# Nanobody variants against the FAD-binding domain of an oxidative N-demethylase

The starting design was a 124-residue nanobody (VHH) that lay across several strands and neighbouring loops of its target, making contact through CDR2, CDR3 and part of its framework. The target was the FAD-binding FR-type domain of the heme-dependent oxidative N-demethylase beta subunit from Ectopseudomonas mendocina. All structures and binding outcomes here came from computational prediction, and none was measured.

Target sequence: STLLDVRVAAIRELTPVIREYSFEALASTLPGFSAGSHVQLHLPNGRRNAYSLLSDPADTRQYRIAVRQQDASRGGSRYLHQHLKVGDRLRLSPPANLFPLH

Starting design: EVQLLESGGGEVQPGGSLRLSCAASGFTVSDHIMSWYRQAPGKQREWVSIIFINGFTLYAESVKGRFTISRDNAKNTLYLQMSSLRAEDTAVYYCARIDVPRRMSGIAHIYNYWGQGTLVTVKP

Modelled complex:
Amino acid sequence: STLLDVRVAAIRELTPVIREYSFEALASTLPGFSAGSHVQLHLPNGRRNAYSLLSDPADTRQYRIAVRQQDASRGGSRYLHQHLKVGDRLRLSPPANLFPLH
Amino acid sequence: EVQLLESGGGEVQPGGSLRLSCAASGFTVSDHIMSWYRQAPGKQREWVSIIFINGFTLYAESVKGRFTISRDNAKNTLYLQMSSLRAEDTAVYYCARIDVPRRMSGIAHIYNYWGQGTLVTVKP
Repeated sequence: STLLDVRVAAIRELTPVIREYSFEALASTLPGFSAGSHVQLHLPNGRRNAYSLLSDPADTRQYRIAVRQQDASRGGSRYLHQHLKVGDRLRLSPPANLFPLH
Repeated sequence: EVQLLESGGGEVQPGGSLRLSCAASGFTVSDHIMSWYRQAPGKQREWVSIIFINGFTLYAESVKGRFTISRDNAKNTLYLQMSSLRAEDTAVYYCARIDVPRRMSGIAHIYNYWGQGTLVTVKP
């Protein structure tokens, strides 16, 4: 599958330990997805982490994920909390959902 | 007018269970990110659990596996099912609606609406 080129459009501190990241496409719209889908973030440090999509499945303008700081022990979430800023670019694997919500 | 009313608190023995309720008015619970916080005497309010619009949930590490957040859309009510309670769970528990701007560039400030709280006391 083709990787999606996105940038961080917004970062929201939902709680002291949870950030919401919004990603928007650099060139086009983003694929729709089914409820319960995840995306894999391909981080600049070489790590790849999967996160549940929180946005409206029909919203082709942005994807939103939530990242808990306590998951940072594996480095991917730590990278997001320490380094990823609004405007930064990254690549995502397209949404995948092996166990759709019905 | 947005209102949140918590109930279900009380005294419980260690290892016991309680179910907290948060009745919402002025908005539909399932259209918003909802959360539980707690505040023990002399401490800062701390986050406990969150449920997102799509139903995805997250928990503070200290309560994971023991607490379950849920909602009943027909009753417009948020719940916190607490089990295996410990003395350190003693606190006033607050329901919160987390208002996140729908679309913004940059870093945005988050505004919470709070209830009045309900006291949970776990006996030593």

Positions are numbered sequentially along each chain, without an antibody numbering scheme. In the binder's CDR2, Phe52, Asn54 and Phe56 gathered around target Leu54, while framework Trp47 covered target Thr15, Val17 and Ile18. In CDR3, Val100 and Ile110 rested against target Arg12. Each round put one mutation into the working design, meaning the best design up to that point, and compared the two.

## Round 1: G106V

Replacing Gly106 in CDR3 with valine gave a predicted loss. The glycine had formed a backbone-to-backbone hydrogen bond with target Ala9, whereas the variant could not be placed reliably on the target. Glycine allows backbone angles that a branched residue resists, and the loop may have needed them to make this bond.

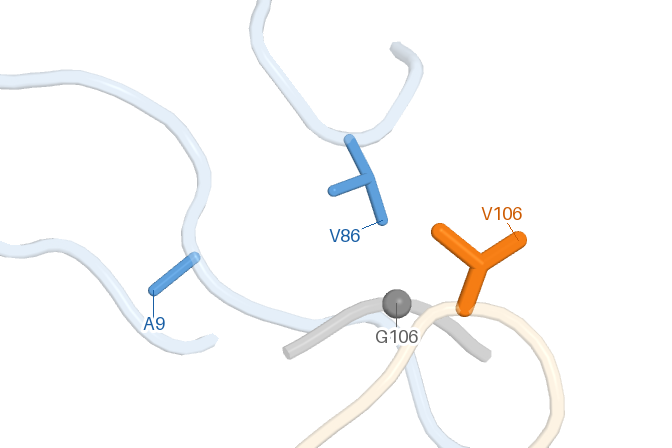
G106V near target Ala9 and Val86, with the old side chain in gray, the new one in orange and target residues in blue. In every panel, a dashed line is a polar contact in that particular model; the discussion ignores those that don't recur across predictions.

## Round 2: G106Y

Tyrosine at the same position also came out behind in the prediction. No dependable binding arrangement replaced the one in which Gly106 bonded to target Ala9. Since two differently shaped side chains fared alike, glycine's small size or flexibility probably mattered, and Gly106 stayed.

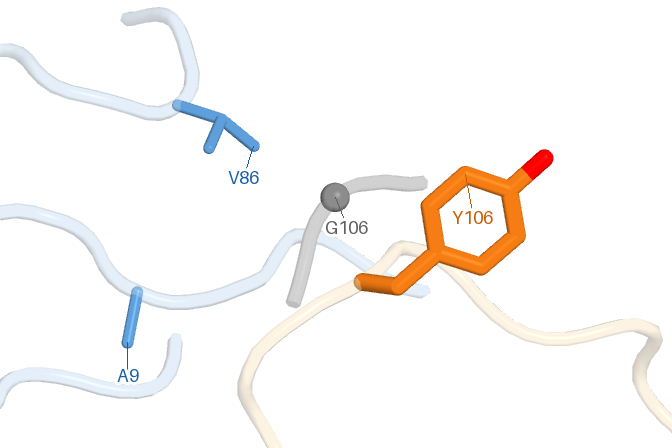
G106Y beside target Ala9 and Val86.

## Round 3: M104S

With serine in place of CDR3 Met104, the nanobody was expected to be a stronger binder, and it became the working design. Methionine had only grazed target Ala9, Ala10 and Arg12. Serine did the same and also brushed target Arg64. These contacts explained little, though a small polar residue may have suited this charged edge better than a long hydrophobic one.

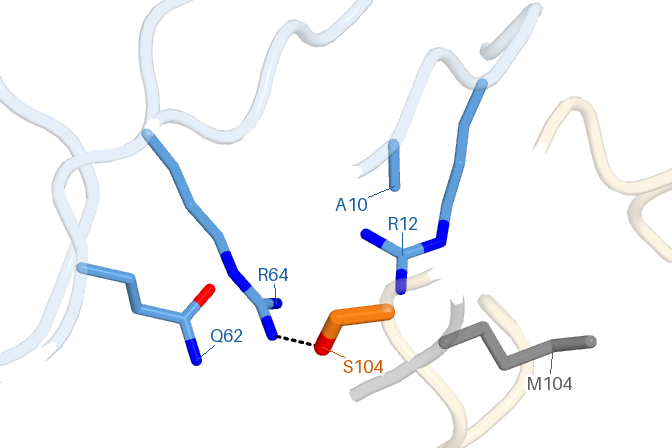
M104S with target Ala10, Arg12, Gln62 and Arg64.

## Round 4: P101W

Changing CDR3 Pro101 to tryptophan brought a large predicted loss. The proline's backbone had hydrogen-bonded to target Arg12, and the variant had no trustworthy fit. The proline ring may have held the loop in shape for that bond, or the bulky indole may have lacked room.

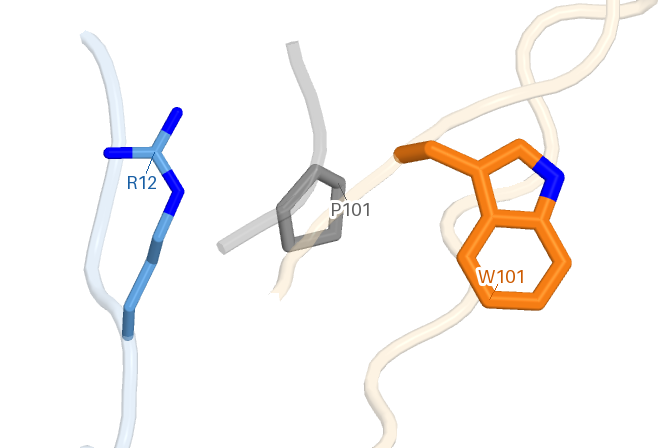
P101W near target Arg12, with the variant laid onto the earlier design's pose.

## Round 5: R103D

Aspartate in place of CDR3 Arg103 came out far behind in the prediction. The arginine had made only glancing contact with target Arg12, yet the variant's position on the target was uncertain. So faint a contact did not account for the size of the loss.

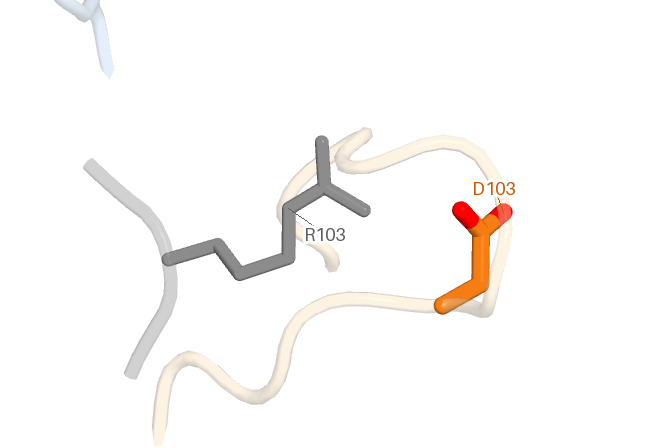
R103D laid onto the earlier design's pose, with no target residue close enough to draw.

## Round 6: N54H

Histidine at CDR2 position 54 was expected to make a much weaker binder. Asn54 had hydrogen-bonded to the backbone of target Leu53 and leaned on target Leu54. With histidine, no well-defined complex emerged. The ring may have failed to reproduce the amide's bond while supplying nothing in exchange.

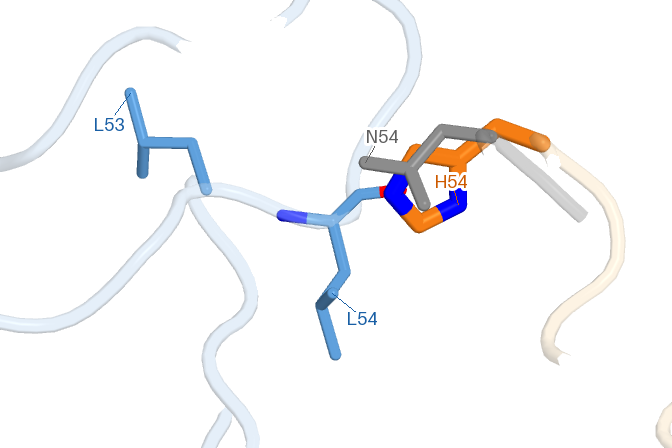
N54H next to target Leu53 and Leu54.

## Round 7: R103E

Swapping the binder's Arg103 for glutamate produced a large predicted loss. As with aspartate, a light touch on target Arg12 gave way to an unreliable placement. The two results suggested that negative charge here disturbed CDR3 or its approach to the target, although no neutral residue was tried for comparison.

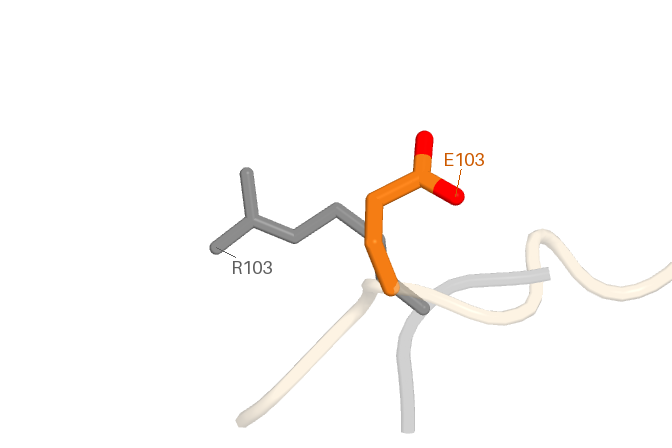
R103E, with no target residue near enough to be shown.

## Round 8: N54W

Tryptophan in place of the binder's Asn54 came out about level in the prediction and was not carried forward. It gave up the hydrogen bond to target Leu53 and the contact with Leu54, lying instead against target Ser55, Asp56 and Pro57. That new surface may have offset what was lost, in a way the smaller histidine could not.

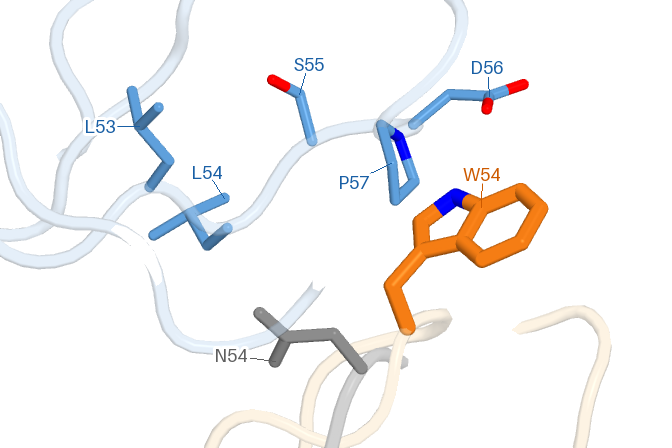
N54W along target Leu53, Leu54, Ser55, Asp56 and Pro57.

## Round 9: I110L

Exchanging CDR3 Ile110 for leucine gave a predicted gain, making M104S+I110L the working design. Just before this mutation, isoleucine had sat against target Glu13 and Leu14, while leucine met target Leu14 and Thr15. The two residues are the same size, so leucine's branch point, farther from the backbone, probably fitted this strand better.

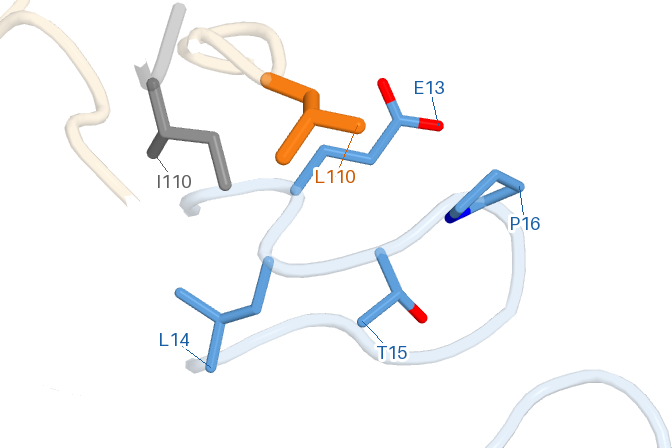
I110L with target Glu13, Leu14, Thr15 and Pro16.

## Round 10: F52L

The variant with leucine for CDR2 Phe52 fell far behind in the prediction. The phenyl ring had nestled among target Leu14, Leu54 and Ala66, and without it the nanobody found no convincing placement. Leucine is also hydrophobic, but probably lacked the reach and flat surface to span this patch.

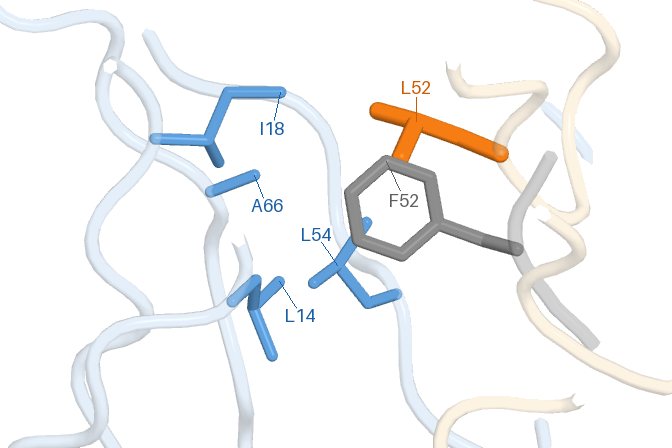
F52L among target Leu14, Ile18, Leu54 and Ala66.

## Round 11: H109K

Lysine at CDR3 position 109 left predicted binding essentially unchanged, so His109 stayed. The histidine had hydrogen-bonded to target Glu13, which lysine only skimmed despite its opposite charge. Either that bond contributed little, or a loose electrostatic attraction made up for it.

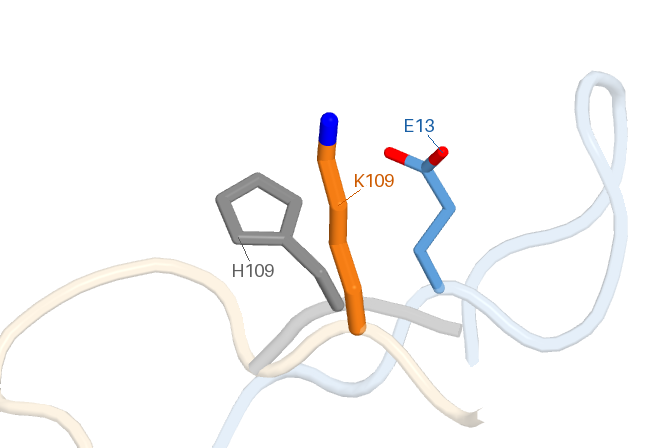
H109K beside target Glu13.

## Round 12: S105G

Trimming CDR3 Ser105 to glycine yielded a large predicted gain, and the working design became M104S+S105G+I110L. Both residues scarcely reached target Val86, and the differences appeared elsewhere in the loop. The backbone of binder Val100 gained a hydrogen bond to target Arg12, while binder Arg102 settled against Arg12 and formed a salt bridge with target Glu20. Glycine probably let the loop turn in a way that brought these residues into place.

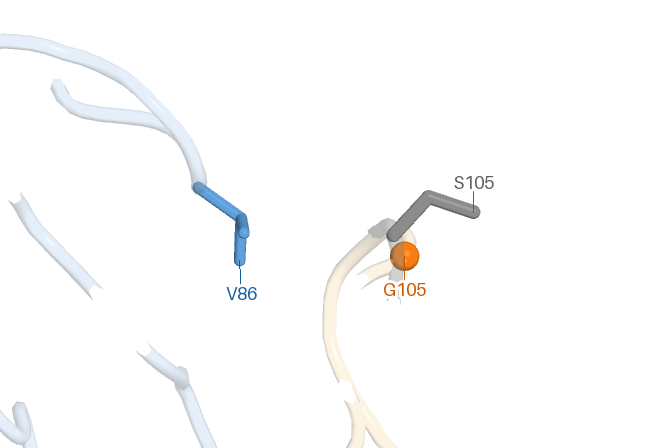
S105G near target Val86.

## Round 13: R102E

With CDR3 Arg102 changed to glutamate, the design was expected to be a much weaker binder. Arginine had lain against target Ala10, Arg12 and Arg64 and paired with Glu20. Glutamate kept no steady contact, even with positive target residues nearby, which suggested that reaching Glu20 outweighed arginine's repulsion from them. Binder Leu110 also lost its backbone hydrogen bond to target Glu13 and its contact with Pro16. A new salt bridge from binder Glu61 to target Arg68, which also came near the like-charged binder Lys64, did not compensate.

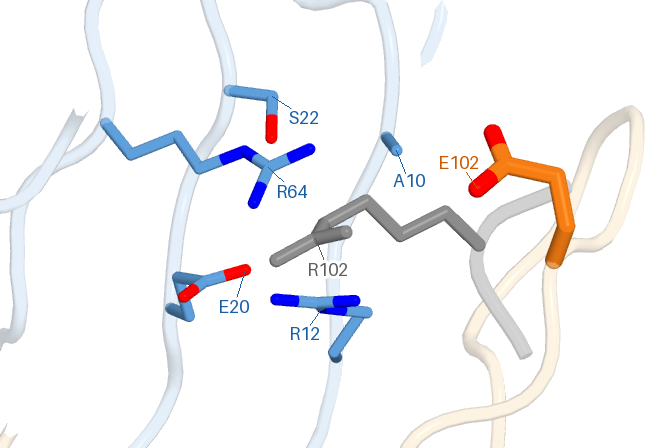
R102E with target Ala10, Arg12, Glu20, Ser22 and Arg64.

## Round 14: Y59W

Putting tryptophan in place of CDR2 Tyr59 made no appreciable difference to the prediction, and the working design stood. Both residues hydrogen-bonded to target Arg68 through their backbone. The variant also showed the bond from binder Asn54 to the backbone of target Leu53, without evident benefit.

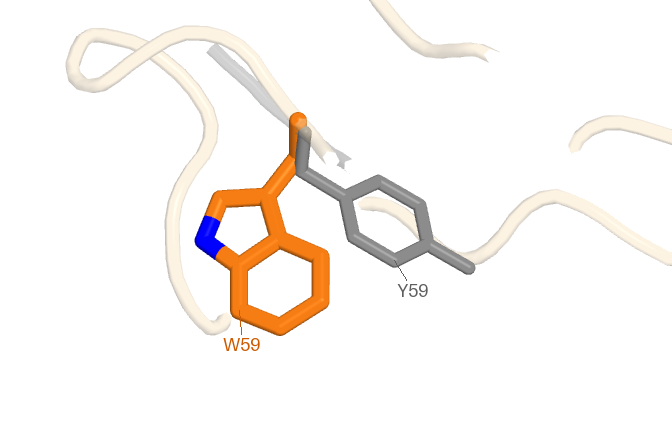
Y59W, with no target residue within drawing distance.

## Round 15: Y59A

Alanine at the same position likewise came out even in the prediction and was not adopted. The backbone hydrogen bond to target Arg68 survived removal of the ring. With large and small replacements both tolerated, this position appeared to contribute through its main chain.

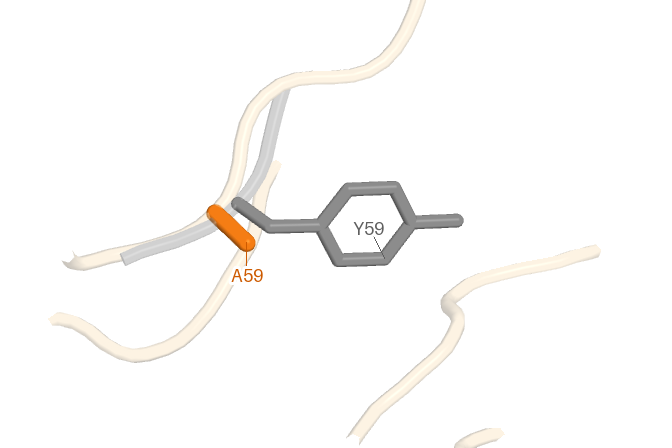
Y59A, with no target residue close enough to appear.

## Round 16: L110V

Shortening CDR3 Leu110 to valine led to a predicted loss. Leucine had by then covered target Glu13, Leu14, Thr15 and Pro16 and made a backbone hydrogen bond to Glu13. Valine retained only the Leu14 contact. Binder Tyr37, Trp47 and Ile98 also lost their contacts with target Pro16, Arg68 and Leu14, respectively, although binder Asn54 regained its bond to target Leu53. Valine branches next to the backbone, as isoleucine does, and that shape seemed less able to lie along this strand.

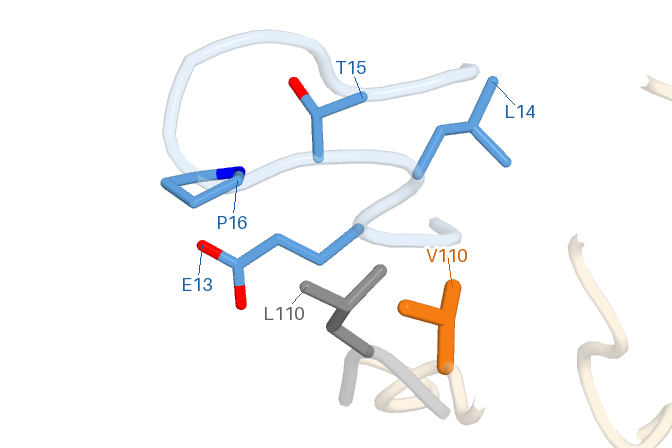
L110V against target Glu13, Leu14, Thr15 and Pro16.

## Round 17: R102P

Proline in place of the binder's Arg102 came out far behind in the prediction. It only brushed target Arg12, giving up the salt bridge to Glu20 and the contacts with Ala10 and Arg64. Binder Leu110 lost its hydrogen bond to target Glu13 and its hold on Thr15 and Pro16. Since glutamate had loosened the same region, Arg102 probably helped anchor the wider loop.

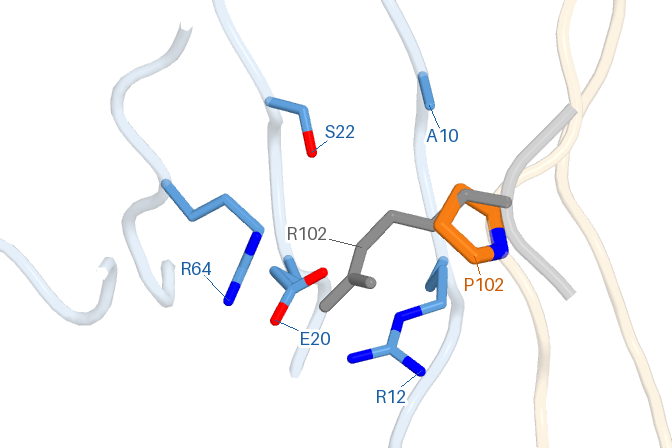
R102P near target Ala10, Arg12, Glu20, Ser22 and Arg64.

## Round 18: G105Y

Replacing CDR3 Gly105 with tyrosine caused a large predicted loss. Where glycine had hardly met target Val86, tyrosine pressed against target Ala9 and Gln62, and the nanobody shifted. Binder Ile33, Tyr37 and Asn54 came away from target Leu14, Pro16 and Leu54, respectively. New contacts from binder Asn54, Glu61 and Pro101 to target Leu53, Arg68 and Arg12 did not make up the difference. Serine and tyrosine both trailed glycine, suggesting that the loop sat best without a side chain here.

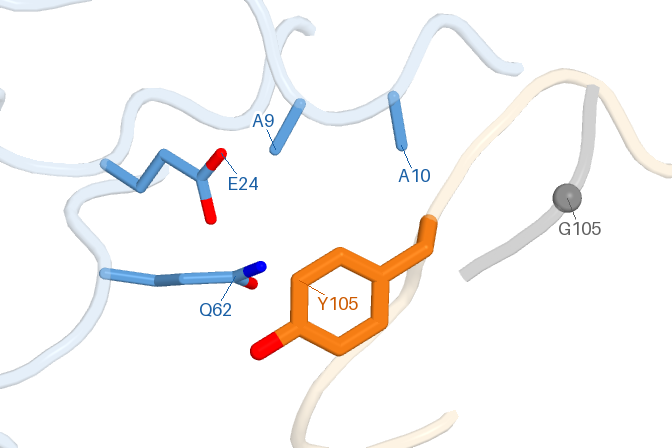
G105Y with target Ala9, Ala10, Glu24 and Gln62, the old binder laid onto the new pose.

## The final design: M104S+S105G+I110L

The best design overall carried M104S+S105G+I110L, all in CDR3. It was expected to be a much stronger binder than the starting design, and its interface was predicted with moderate confidence.

Final sequence: EVQLLESGGGEVQPGGSLRLSCAASGFTVSDHIMSWYRQAPGKQREWVSIIFINGFTLYAESVKGRFTISRDNAKNTLYLQMSSLRAEDTAVYYCARIDVPRRSGGIAHLYNYWGQGTLVTVKP

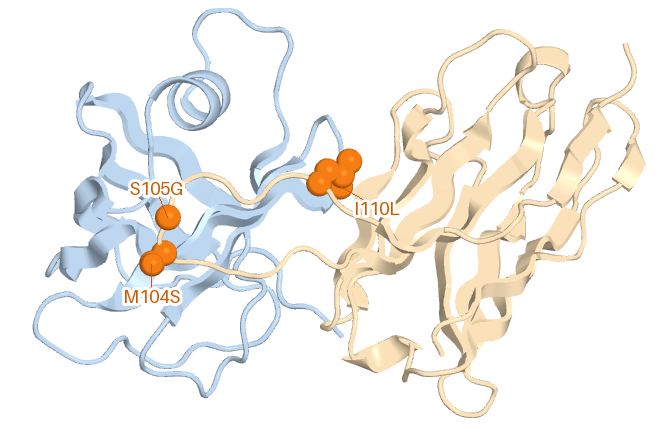
The whole final complex, with the target in pale blue, the binder in pale orange and the M104S+S105G+I110L side chains as orange spheres.

## What this target wants from a binder

The predictions favored hydrophobic cover for the target's Leu14, Leu54 and the stretch from Thr15 to Ile18. The binder's Phe52 supplied an aromatic ring that leucine could not replace. Its Ile33, Tyr37, Trp47, Phe56 and Ile98 added further cover, though none of these was varied. At binder position 110, leucine was preferred to the beta-branched isoleucine and valine.

They also favored a CDR3 whose backbone hydrogen-bonded to target Ile11, Arg12 and Glu13 through binder Val100, Ala108 and Leu110, with a long, positive arginine at 102 reaching target Glu20. The preferred loop had proline at 101, serine over methionine at 104, and glycine at both 105 and 106.

Binder positions 59 and 109 tolerated the replacements tried, and position 54 accepted asparagine or tryptophan but not histidine. The predictions argued against acidic residues at 102 or 103, proline at 102, tryptophan at 101, and adding a side chain at 105 or 106.